User: I want to learn what makes a nanobody better against PduM, a microcompartment protein from Gammaproteobacteria. What are the starting sequences?

Model: Both are below, and residues are numbered sequentially along each chain.
Target, PduM: MNQQTSTQIFVNGECANVQVKDLILGINHLMTQIEKPQLITVIRVILPDPFLLKALFSFDVSLPAIQTLFDAIAIGIKIELVVHRQLLPMLSVDSLVSLPVEITDHKGLPVEPITSSIIDYSDVALLEHCWLLTVDKPLVTYLAREHIQRHKISFITKKGGLANALGKNRWLRRRHTEN
Starting nanobody: QVQLQESGGGLVAAGGSLRLSCAASGNISKIFIMGWYRQAPGKERELVASIINEKVTIYADSVKGRFTISRDNAKNTVYLAMASLKPEDTAVYYCAAAERFRSGGYIWGASAWQYWGQGTQVTVSS

Computed backbone of the complex, before any changes:
Amino acid sequence: MNQQTSTQIFVNGECANVQVKDLILGINHLMTQIEKPQLITVIRVILPDPFLLKALFSFDVSLPAIQTLFDAIAIGIKIELVVHRQLLPMLSVDSLVSLPVEITDHKGLPVEPITSSIIDYSDVALLEHCWLLTVDKPLVTYLAREHIQRHKISFITKKGGLANALGKNRWLRRRHTEN
Amino acid sequence: QVQLQESGGGLVAAGGSLRLSCAASGNISKIFIMGWYRQAPGKERELVASIINEKVTIYADSVKGRFTISRDNAKNTVYLAMASLKPEDTAVYYCAAAERFRSGGYIWGASAWQYWGQGTQVTVSS
């Protein structure tokens, strides 16, 4: 789709698809860019950069885009984030569950947070083809692990600090056999 | 299973002050957002102020600078301090709250506010 540079608010049903630049002038201005703003129940932020993600999960409302998102939350609009797969390691389960947002990667796979340090079958039984965002080093029961493997569920994990979040570390090839 | 009880409403002269209280009880550990709505006669219910995850406060433009929302976590009570009151602030004020846990199936959109108080009347006379 070849869009004009000034027209980036794509609406699909009740969902407005926005970029960071659409959020910087406040919620009222954003709504003027939407034909029927009273019908919008979801704002989907497309490919936020690492700075926006860090600011959002730090509750930095001094930034206009973050203030806009919290203004939307306060009036009952659902926030969805489409996050590039390479940025998923910068997320933490504690930060995600502190915000009322949903996350998918750039190919549409949902990111599912699990706060329990023990992941059993009931935590994963209804999941398939998604990312799991967990606490560090959770205990995964045999049945949960089997379900995860069978249903193409992948862990988002940090390994060795920030370098693994930015690099191409192959922590999955270890298969948790070395710790 | 969450109960919200407002108090502190009443009659006050223009320019005056009031402080509303909303005490929450029951299964409150999952409450993510609390706030205040108001409804004047013949008008739709509108957001006045909210406090999100005990960290972020949000205000309607019409009350910004005059109203302050705060929370006392030890008492599970949210307050709305109202100053410089105007006759157009006259309304029934409702406390509201919502849960947030995604793995527990939290609710979003127009029905995101799951719990409501019964309301308290604020009347501002000239």
């Amino acid at each position: 789709m070849n869009q004009q540079t000034s027209t980036q608010i794509f609406v699909n049903g009740e969902c407005a698809n926005v970029q960071v630049k659409d959020l910087i002038l406040g919620i009222n201005h954003l709504m003027t860019q939407i034909e029927k703003p009273q019908l919008i129940t979801v704002i989907r932020v497309i490919l936020p950069d690492p700075f926006l993600l860090k600011a959002l999960f730090s509750f930095d409302v001094s930034l206009p885009a973050i203030q806009t998102l919290f203004d939307a939350i306060a009036i009952g609009i659902k926030i969805e984030l489409v996050v590039h797969r390479q940025l998923l390691p910068m997320l933490s389960v504690d930060s995600l569950v502190s915000l009322p947002v949903e996350i998918t990667d750039h190919k549409g796979l949902p990111v599912e947070p699990i706060t329990s340090s023990i992941i059993d079958y009931s935590d994963v039984a209804l999941l398939e083809h998604c990312w799991l965002l967990t606490v560090d080093k959770p205990l995964v029961t045999y049945l949960a692990r089997e379900h995860i493997q069978r249903h193409k569920i992948s862990f988002i994990t940090k390994k060795g600090g920030l370098a693994n979040a930015l690099g191409k570390n192959r922590w999955l090839r270890r298969r948790h056999t070395e710790n | 299973q969450v109960q919200l009880q407002e108090s502190g409403g009443g009659l006050v002269a223009a320019g005056g002050s009031l402080r509303l209280s909303c005490a929450a009880s029951g299964n409150i550990s999952k409450i993510f957002i609390m706030g205040w709505y108001r409804q004047a006669p013949g008008k739709e219910r509108e957001l006045v102020a909210s406090i999100i995850n005990e960290k972020v406060t949000i205000y309607a433009d019409s009350v910004k600078g005059r109203f302050t929302i705060s929370r006392d976590n030890a008492k599970n009570t949210v307050y709305l301090a109202m100053a410089s009151l105007k006759p157009e602030d006259t309304a029934v004020y409702y406390c509201a709250a919502a849960e947030r846990f995604r793995s527990g199936g939290y609710i979003w959109g127009a029905s995101a506010w799951q719990y409501w108080g019964q309301g308290t009347q604020v009347t501002v006379s000239s």

User: How does the starting design sit?

Model: It sits mostly on greasy ground. In CDR2, Ile52, Val56 and Ile58 lie against the target's Phe70, Val56 also reaches the target's Phe59 and Val61, and Lys55 rests on Phe59. Asn53 touches Phe59 too, and its side chain hydrogen-bonds to the backbone of the target's Ser98. CDR1 offers Phe32 to the target's Pro100, which also meets Tyr106 and Trp108 from CDR3. Arg100, also in CDR3, hydrogen-bonds through its side chain to the backbone of Val97. Framework Leu47 covers the target's Ala74 and Ile75. All of this, structures and outcomes alike, is computed by a prediction model and has not been checked by experiment.

User: Start in CDR2, with S50T + I58L. Is that a neutral change as far as binding goes?

Model: No, it's predicted to be detrimental, so the starting design remains the running best. Ile58 lies against the target's Phe70, Asp71 and Ala74, while Ser50 only grazes Ala74. With both mutations, neither residue has a confidently placed position. Leucine is as greasy as isoleucine but shaped differently, and threonine is bulkier than serine, so a poorer fit is a plausible reason. The pair can't tell us which mutation matters.

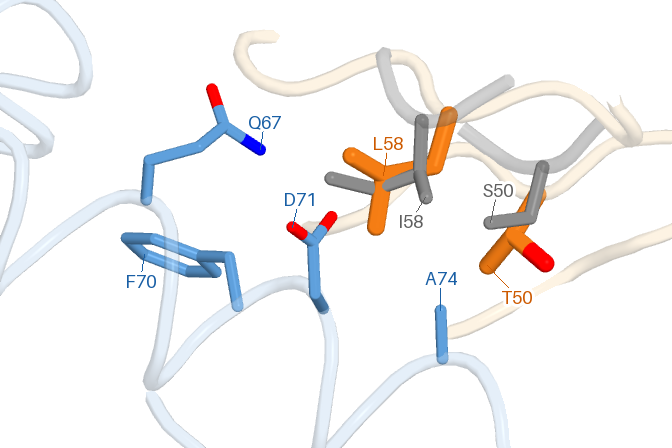
I58L from the S50T + I58L design, with the old side chain in gray, the new one in orange and target residues, including Phe70, Asp71 and Ala74, in blue. These views use one predicted model apiece and draw its polar contacts as dashes; the discussion ignores those that don't recur across predictions.

User: Next, F32Y + K55G, one mutation in CDR1 and one in CDR2. Is this variant worse at binding the target than the running best?

Model: Yes, it is predicted to be far worse, and it is set aside. Phe32 rests on the target's Pro100 and Lys55 on its Phe59; in the variant, neither contact is modelled with confidence. Glycine has no side chain to cover Phe59, which probably hurts, but the tyrosine could share the blame.

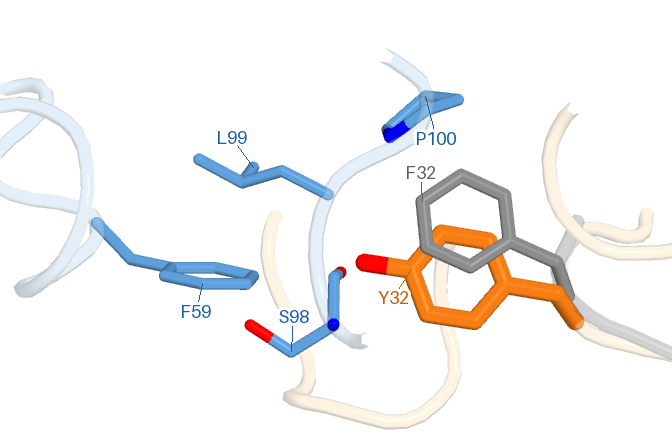
F32Y, with the variant laid onto the earlier design's pose, near the target's Ser98, Leu99 and Pro100.

User: Now R100Y in CDR3. Does it leave binding intact?

Model: Yes, and it is predicted to improve it, so Tyr100 joins the running best. Arg100 touches the target's Val97 and Ser98 and hydrogen-bonds to the backbone of Val97. Tyr100 lies against Val97, Leu99 and Pro100 instead, and its side chain hydrogen-bonds to the backbone of Leu99. An aromatic ring with a polar end seems to suit this mostly greasy stretch, which still offers backbone polar groups.

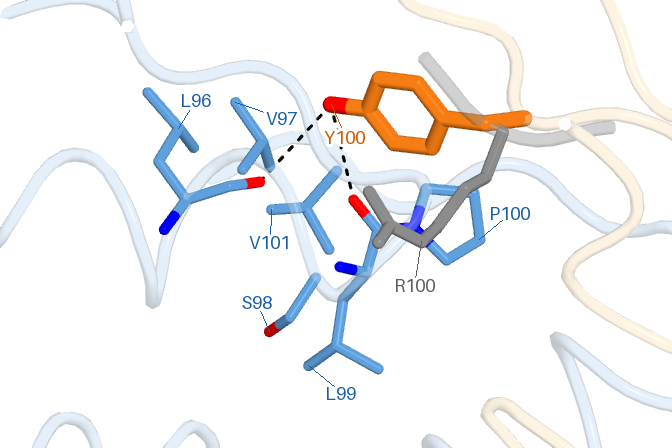
R100Y beside the target's Val97, Ser98, Leu99 and Pro100.

User: From that design, take F32A + Y106Q. Is it a neutral change as far as binding goes?

Model: No, it's expected to be detrimental, and the running best stands. Phe32 covers the target's Pro100, whereas Tyr106 has no steady target contact in this design. The variant's pose is too uncertain to read at either position. Alanine is much smaller than phenylalanine, so lost cover over Pro100 may contribute, but the two effects can't be separated here.

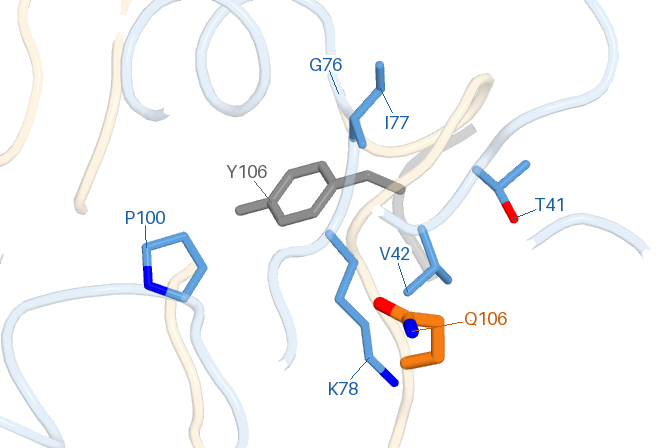
Y106Q from the F32A + Y106Q design, laid onto the earlier design's pose, near the target's Gly76, Lys78 and Pro100.

User: What about Y106S alone? Is this variant worse at binding the target than the running best?

Model: Yes, it is predicted to be worse, and Tyr106 stays. Neither the tyrosine nor the serine makes a steady target contact, so the contacts don't explain the loss. All we can say is that this position matters in the model even without a clear partner.

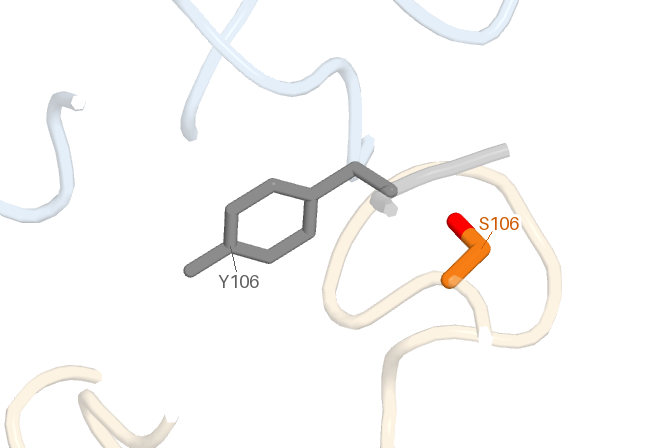
Y106S, with the old binder laid onto the new pose and no target residue close enough to be drawn.

User: Back to CDR2 for V56I. Does it leave binding intact?

Model: No, it is predicted to impair binding badly, so Val56 is kept. That valine sits among the target's Phe59, Val61 and Phe70. Isoleucine is just as greasy and only slightly larger, yet its placement is no longer confident. The likeliest reading is that there is little spare room here.

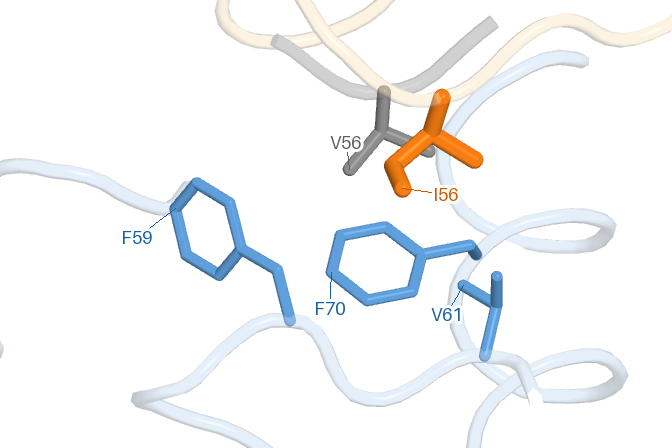
V56I beside the target's Phe59, Val61 and Phe70.

User: And N53D, also in CDR2? Is it a neutral change as far as binding goes?

Model: No, it's strongly detrimental by prediction, and the running best keeps Asn53. The asparagine touches the target's Phe59 while its side chain hydrogen-bonds to the backbone of Ser98. Aspartate is nearly the same size but negatively charged, and the model no longer places it confidently. The charge is the probable culprit.

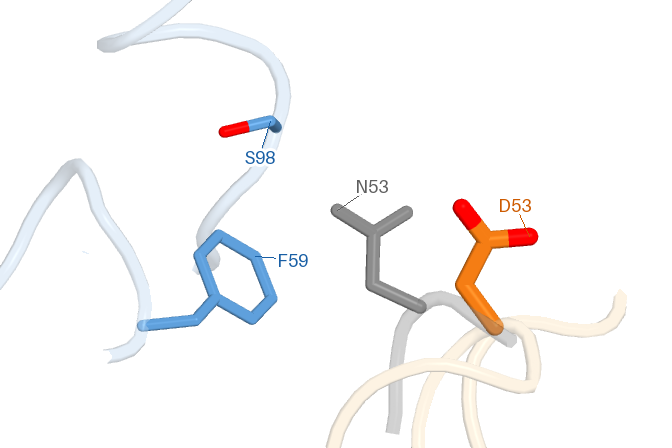
N53D beside the target's Phe59 and Ser98.

User: In CDR3, try R102M. Is this variant worse at binding the target than the running best?

Model: Yes, the prediction is worse, and Arg102 remains. Arg102 lies against the target's Pro113, and Met102 finds no steady partner. Ile52 picks up a contact with the target's Ala74, but that evidently doesn't compensate. Methionine is shorter and uncharged, so it may simply lack the arginine's reach and polarity.

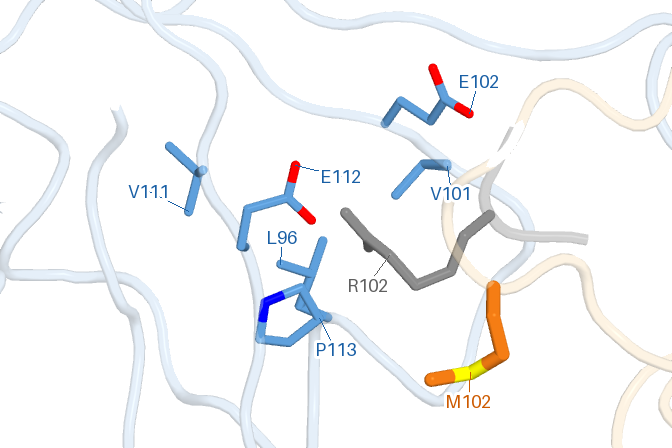
R102M near the target's Val101, Glu102, Glu112 and Pro113.

User: Now I33V + Y106S, in CDR1 and CDR3. Does it leave binding intact?

Model: No, it is predicted to impair binding severely, and neither mutation is carried forward. Ile33 brushes the target's Ile73 and Ala74, and Tyr106 has no steady contact; the variant has no reliable pose at either place. Y106S alone has a milder predicted loss, so I33V probably adds harm, perhaps because valine is smaller and fills less space.

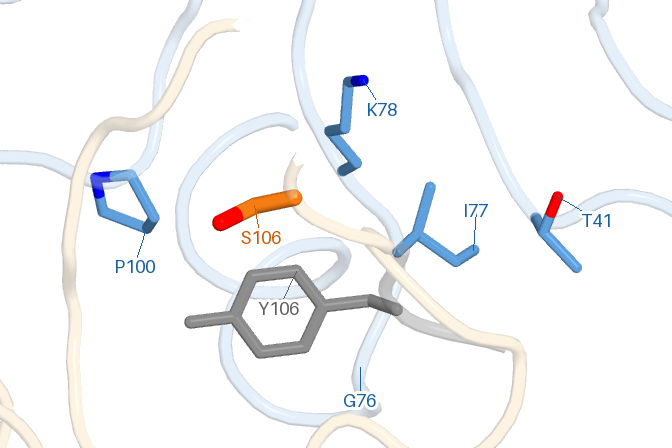
Y106S from the I33V + Y106S design, laid onto the earlier design's pose, near the target's Gly76, Lys78 and Pro100.

User: Next is F32M in CDR1. Is it a neutral change as far as binding goes?

Model: Yes, predicted neutral, so the running best keeps Phe32. Phenylalanine rests on the target's Pro100; methionine does too, and also reaches Ser98 and Leu99, while Trp108 gains contact with the target's Lys78. The extra contacts bring no predicted gain. Both side chains are large and greasy, which may be why they are interchangeable.

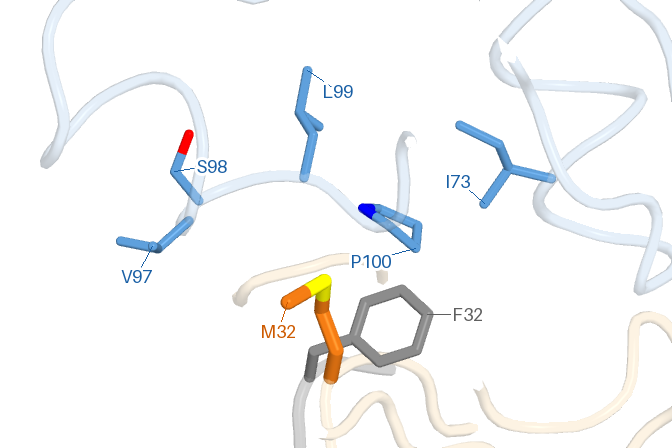
F32M beside the target's Ser98, Leu99 and Pro100.

User: Take N53S + W113Y, in CDR2 and CDR3. Is this variant worse at binding the target than the running best?

Model: No, it is predicted to be better, and both mutations enter the running best. Ser53 keeps what Asn53 had: contact with the target's Phe59 and a side-chain hydrogen bond to the backbone of Ser98. Trp113 only skims the target's Ala74, while Tyr113 lies against Ala74 and Ile75 and hydrogen-bonds through its side chain to Ala74's backbone. Ile33 and Ile52 also gain contacts, with Ile73 and Ala74. Tyr113's new bond is a plausible source of the gain, but the mutations aren't tested apart.

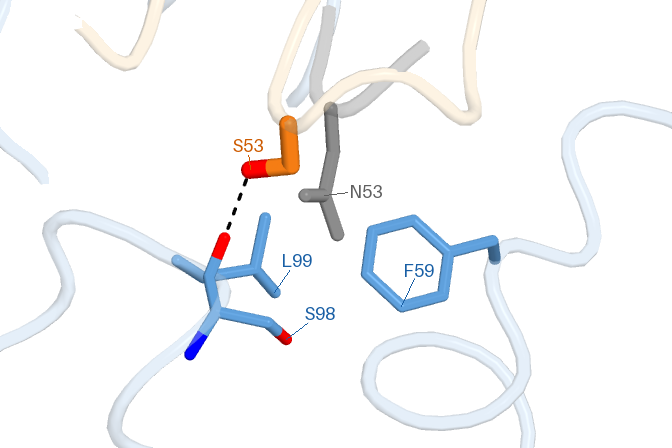
N53S from the N53S + W113Y design, beside the target's Phe59 and Ser98.

User: From there, G104H in CDR3. Does it leave binding intact?

Model: Yes, essentially untouched by prediction, so there is no reason to replace Gly104. The glycine has only faint contact with the target's Pro110, Glu112 and Leu127, and the histidine is just as loosely engaged, with Leu126 and Leu127. Ile33 loses its contact with Ile73. This spot is probably too peripheral for the added ring to matter much.

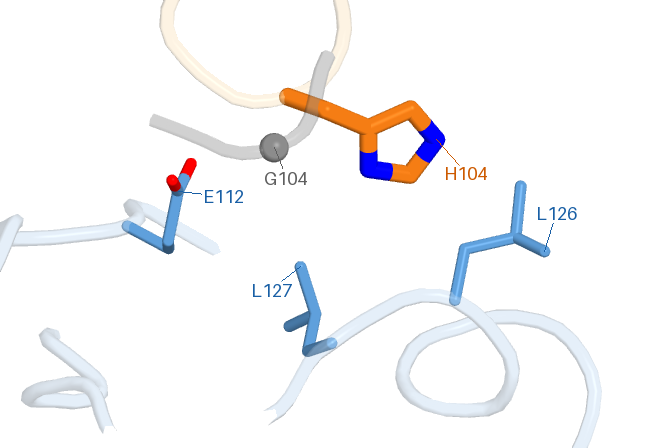
G104H near the target's Glu112, Leu126 and Leu127.

User: Return to CDR1 with I33Y. Is it a neutral change as far as binding goes?

Model: No, it's predicted to be highly detrimental, and Ile33 stays. Tyr33 keeps the contact with the target's Ile73 and adds Pro100, and Phe32 gains Ser98. However, Ser53 loses its hydrogen bond to Ser98's backbone. The much larger tyrosine may be disturbing its surroundings, which more contacts at position 33 itself don't offset.

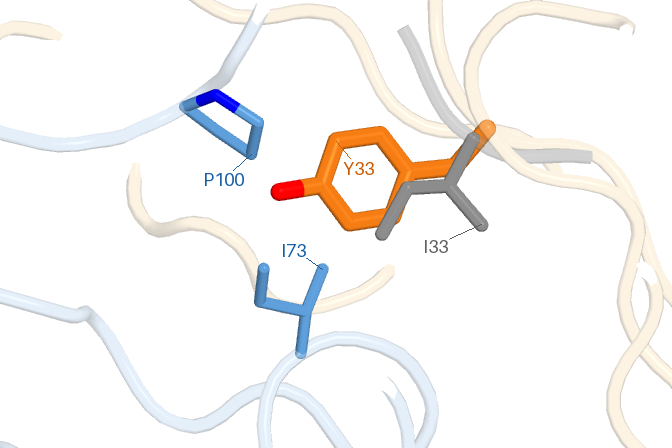
I33Y beside the target's Ile73 and Pro100.

User: Then K55N in CDR2. Is this variant worse at binding the target than the running best?

Model: Yes, far worse by prediction, and Lys55 is retained. The lysine lies along the target's Phe59; the asparagine has no confident placement. Asparagine is shorter and lacks lysine's long greasy stretch, so it probably covers Phe59 poorly.

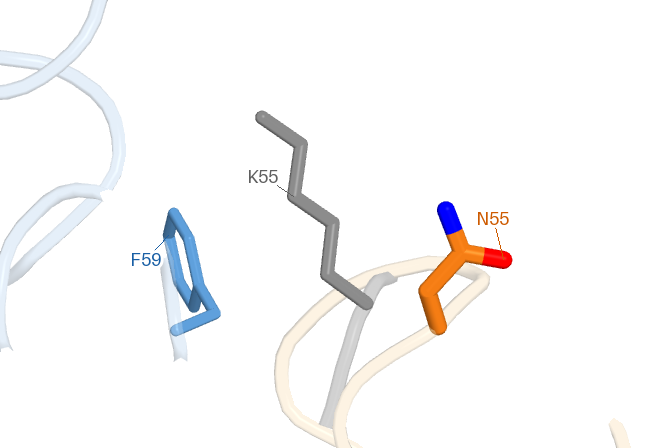
K55N, with the variant laid onto the earlier design's pose, beside the target's Phe59.

User: Now Y100T in CDR3. Does it leave binding intact?

Model: No, it is expected to impair binding greatly, so Tyr100 remains. In this design, the binder's Tyr100 rests on the target's Pro100 and hydrogen-bonds through its side chain to Val97's backbone. Threonine can still hydrogen-bond but has no aromatic ring and is far smaller, and its pose is uncertain. Losing the ring's cover is the likely problem.

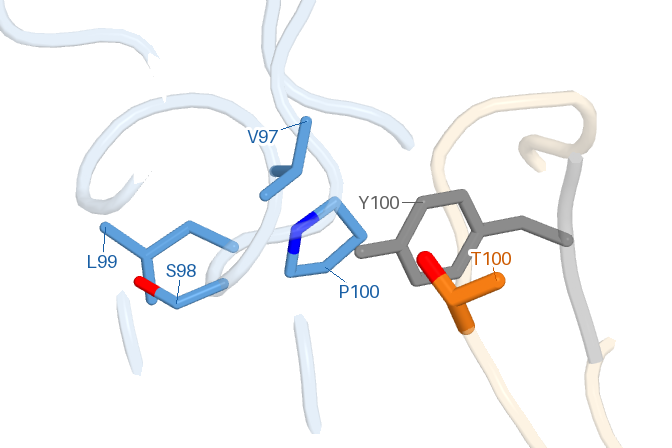
Y100T near the target's Val97, Ser98, Leu99 and Pro100.

User: Consider I52M + G104D, in CDR2 and CDR3. Is it a neutral change as far as binding goes?

Model: No, the prediction is strongly detrimental, and neither mutation is kept. Ile52 nestles against the target's Phe70, Ile73 and Ala74, while Gly104 makes only marginal contact. Neither replacement is confidently placed. Methionine's longer, more flexible chain may fit less well, and aspartate brings a negative charge near the target's Glu112, but this pair can't apportion the damage.

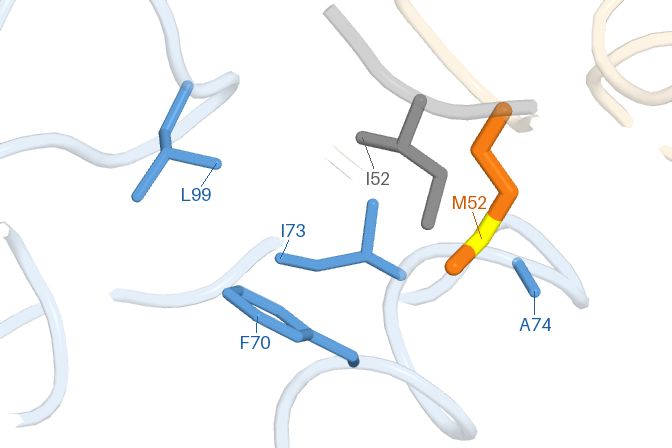
I52M from the I52M + G104D design, beside the target's Phe70, Ile73 and Ala74.

User: Another mutation in CDR1: F32P. Is this variant worse at binding the target than the running best?

Model: No, it is predicted to be better, and Pro32 becomes part of the running best. Phe32 and Pro32 both rest on the target's Pro100. With proline, Ser50 gains contact with Ala74, Ile52 with Pro100, and Ala112 with Gly76. Perhaps the smaller, still greasy side chain lets its neighbours settle closer, though the contacts alone don't prove it.

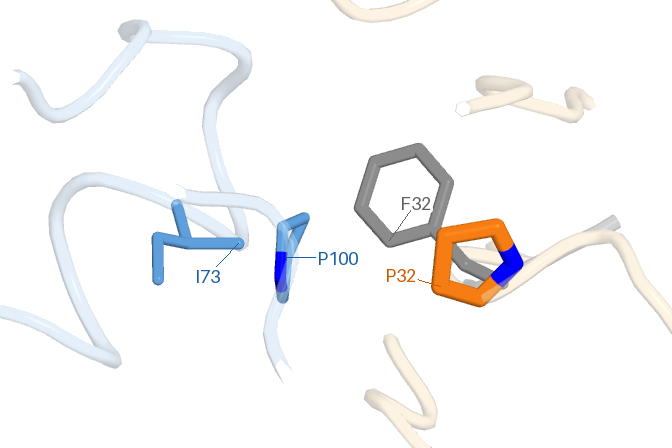
F32P beside the target's Ile73 and Pro100.

User: And I33N, right next to it. Does it leave binding intact?

Model: No, it is predicted to impair binding drastically, so Ile33 stays. Ile33 lies against the target's Ile73 and Pro100. Asn33 merely grazes Ser98, the whole pose shifts, and the contacts of Ser50 with Ala74 and Ala112 with Gly76 disappear. A polar side chain is probably a poor match for this greasy patch.

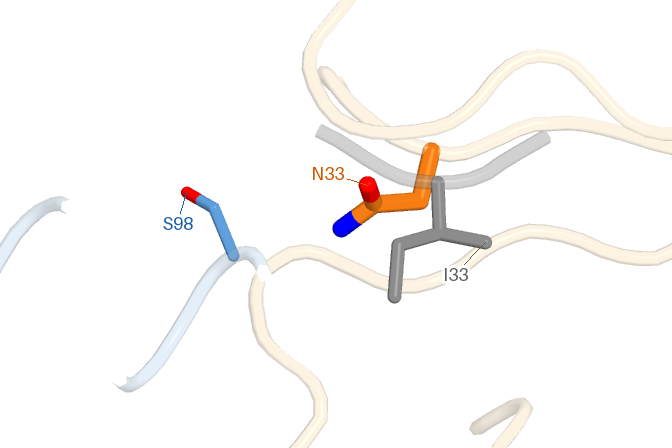
I33N, with the old binder laid onto the new pose, near the target's Ser98.

User: So which design comes out on top, and what does this target want from a binder?

Model: The best is the starting nanobody with F32P + N53S + R100Y + W113Y, predicted to be far better than the start.
Final nanobody: QVQLQESGGGLVAAGGSLRLSCAASGNISKIPIMGWYRQAPGKERELVASIISEKVTIYADSVKGRFTISRDNAKNTVYLAMASLKPEDTAVYYCAAAEYFRSGGYIWGASAYQYWGQGTQVTVSS

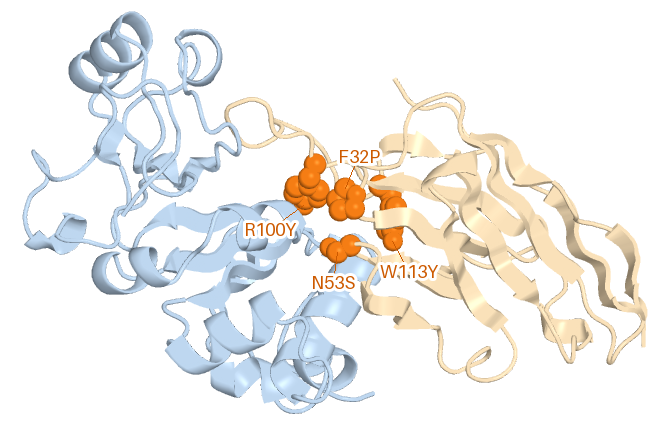
The whole final complex, with the target in pale blue, the binder in pale orange and the side chains that differ from the start as orange spheres.

The predictions favor a snug, greasy core. Ile33, Ile52, Val56 and Ile58 cover the target's Phe59, Phe70, Ile73 and Ala74, and no replacement tried there helps. Position 33 tolerates neither a large ring nor a polar group, and 56 not even slightly more bulk; the evidence at 52 and 58 comes only from paired mutations. Position 32 wants something greasy against Pro100, with proline favored over phenylalanine or methionine.

Around that core, polar groups should reach the target's backbone. Position 53 suits a small, neutral, polar side chain and should avoid negative charge. Tyrosine is favored at 100, and probably at 113, though that gain arrives together with N53S. Lys55 should stay long to cover Phe59. Arg102 is also worth keeping: in the final model it touches Pro113 and hydrogen-bonds to the backbones of Leu99 and Val101. Tyr106 is best left alone, although its contacts don't fully explain why. Gly104 looks permissive towards histidine, while aspartate there remains suspect but unproven.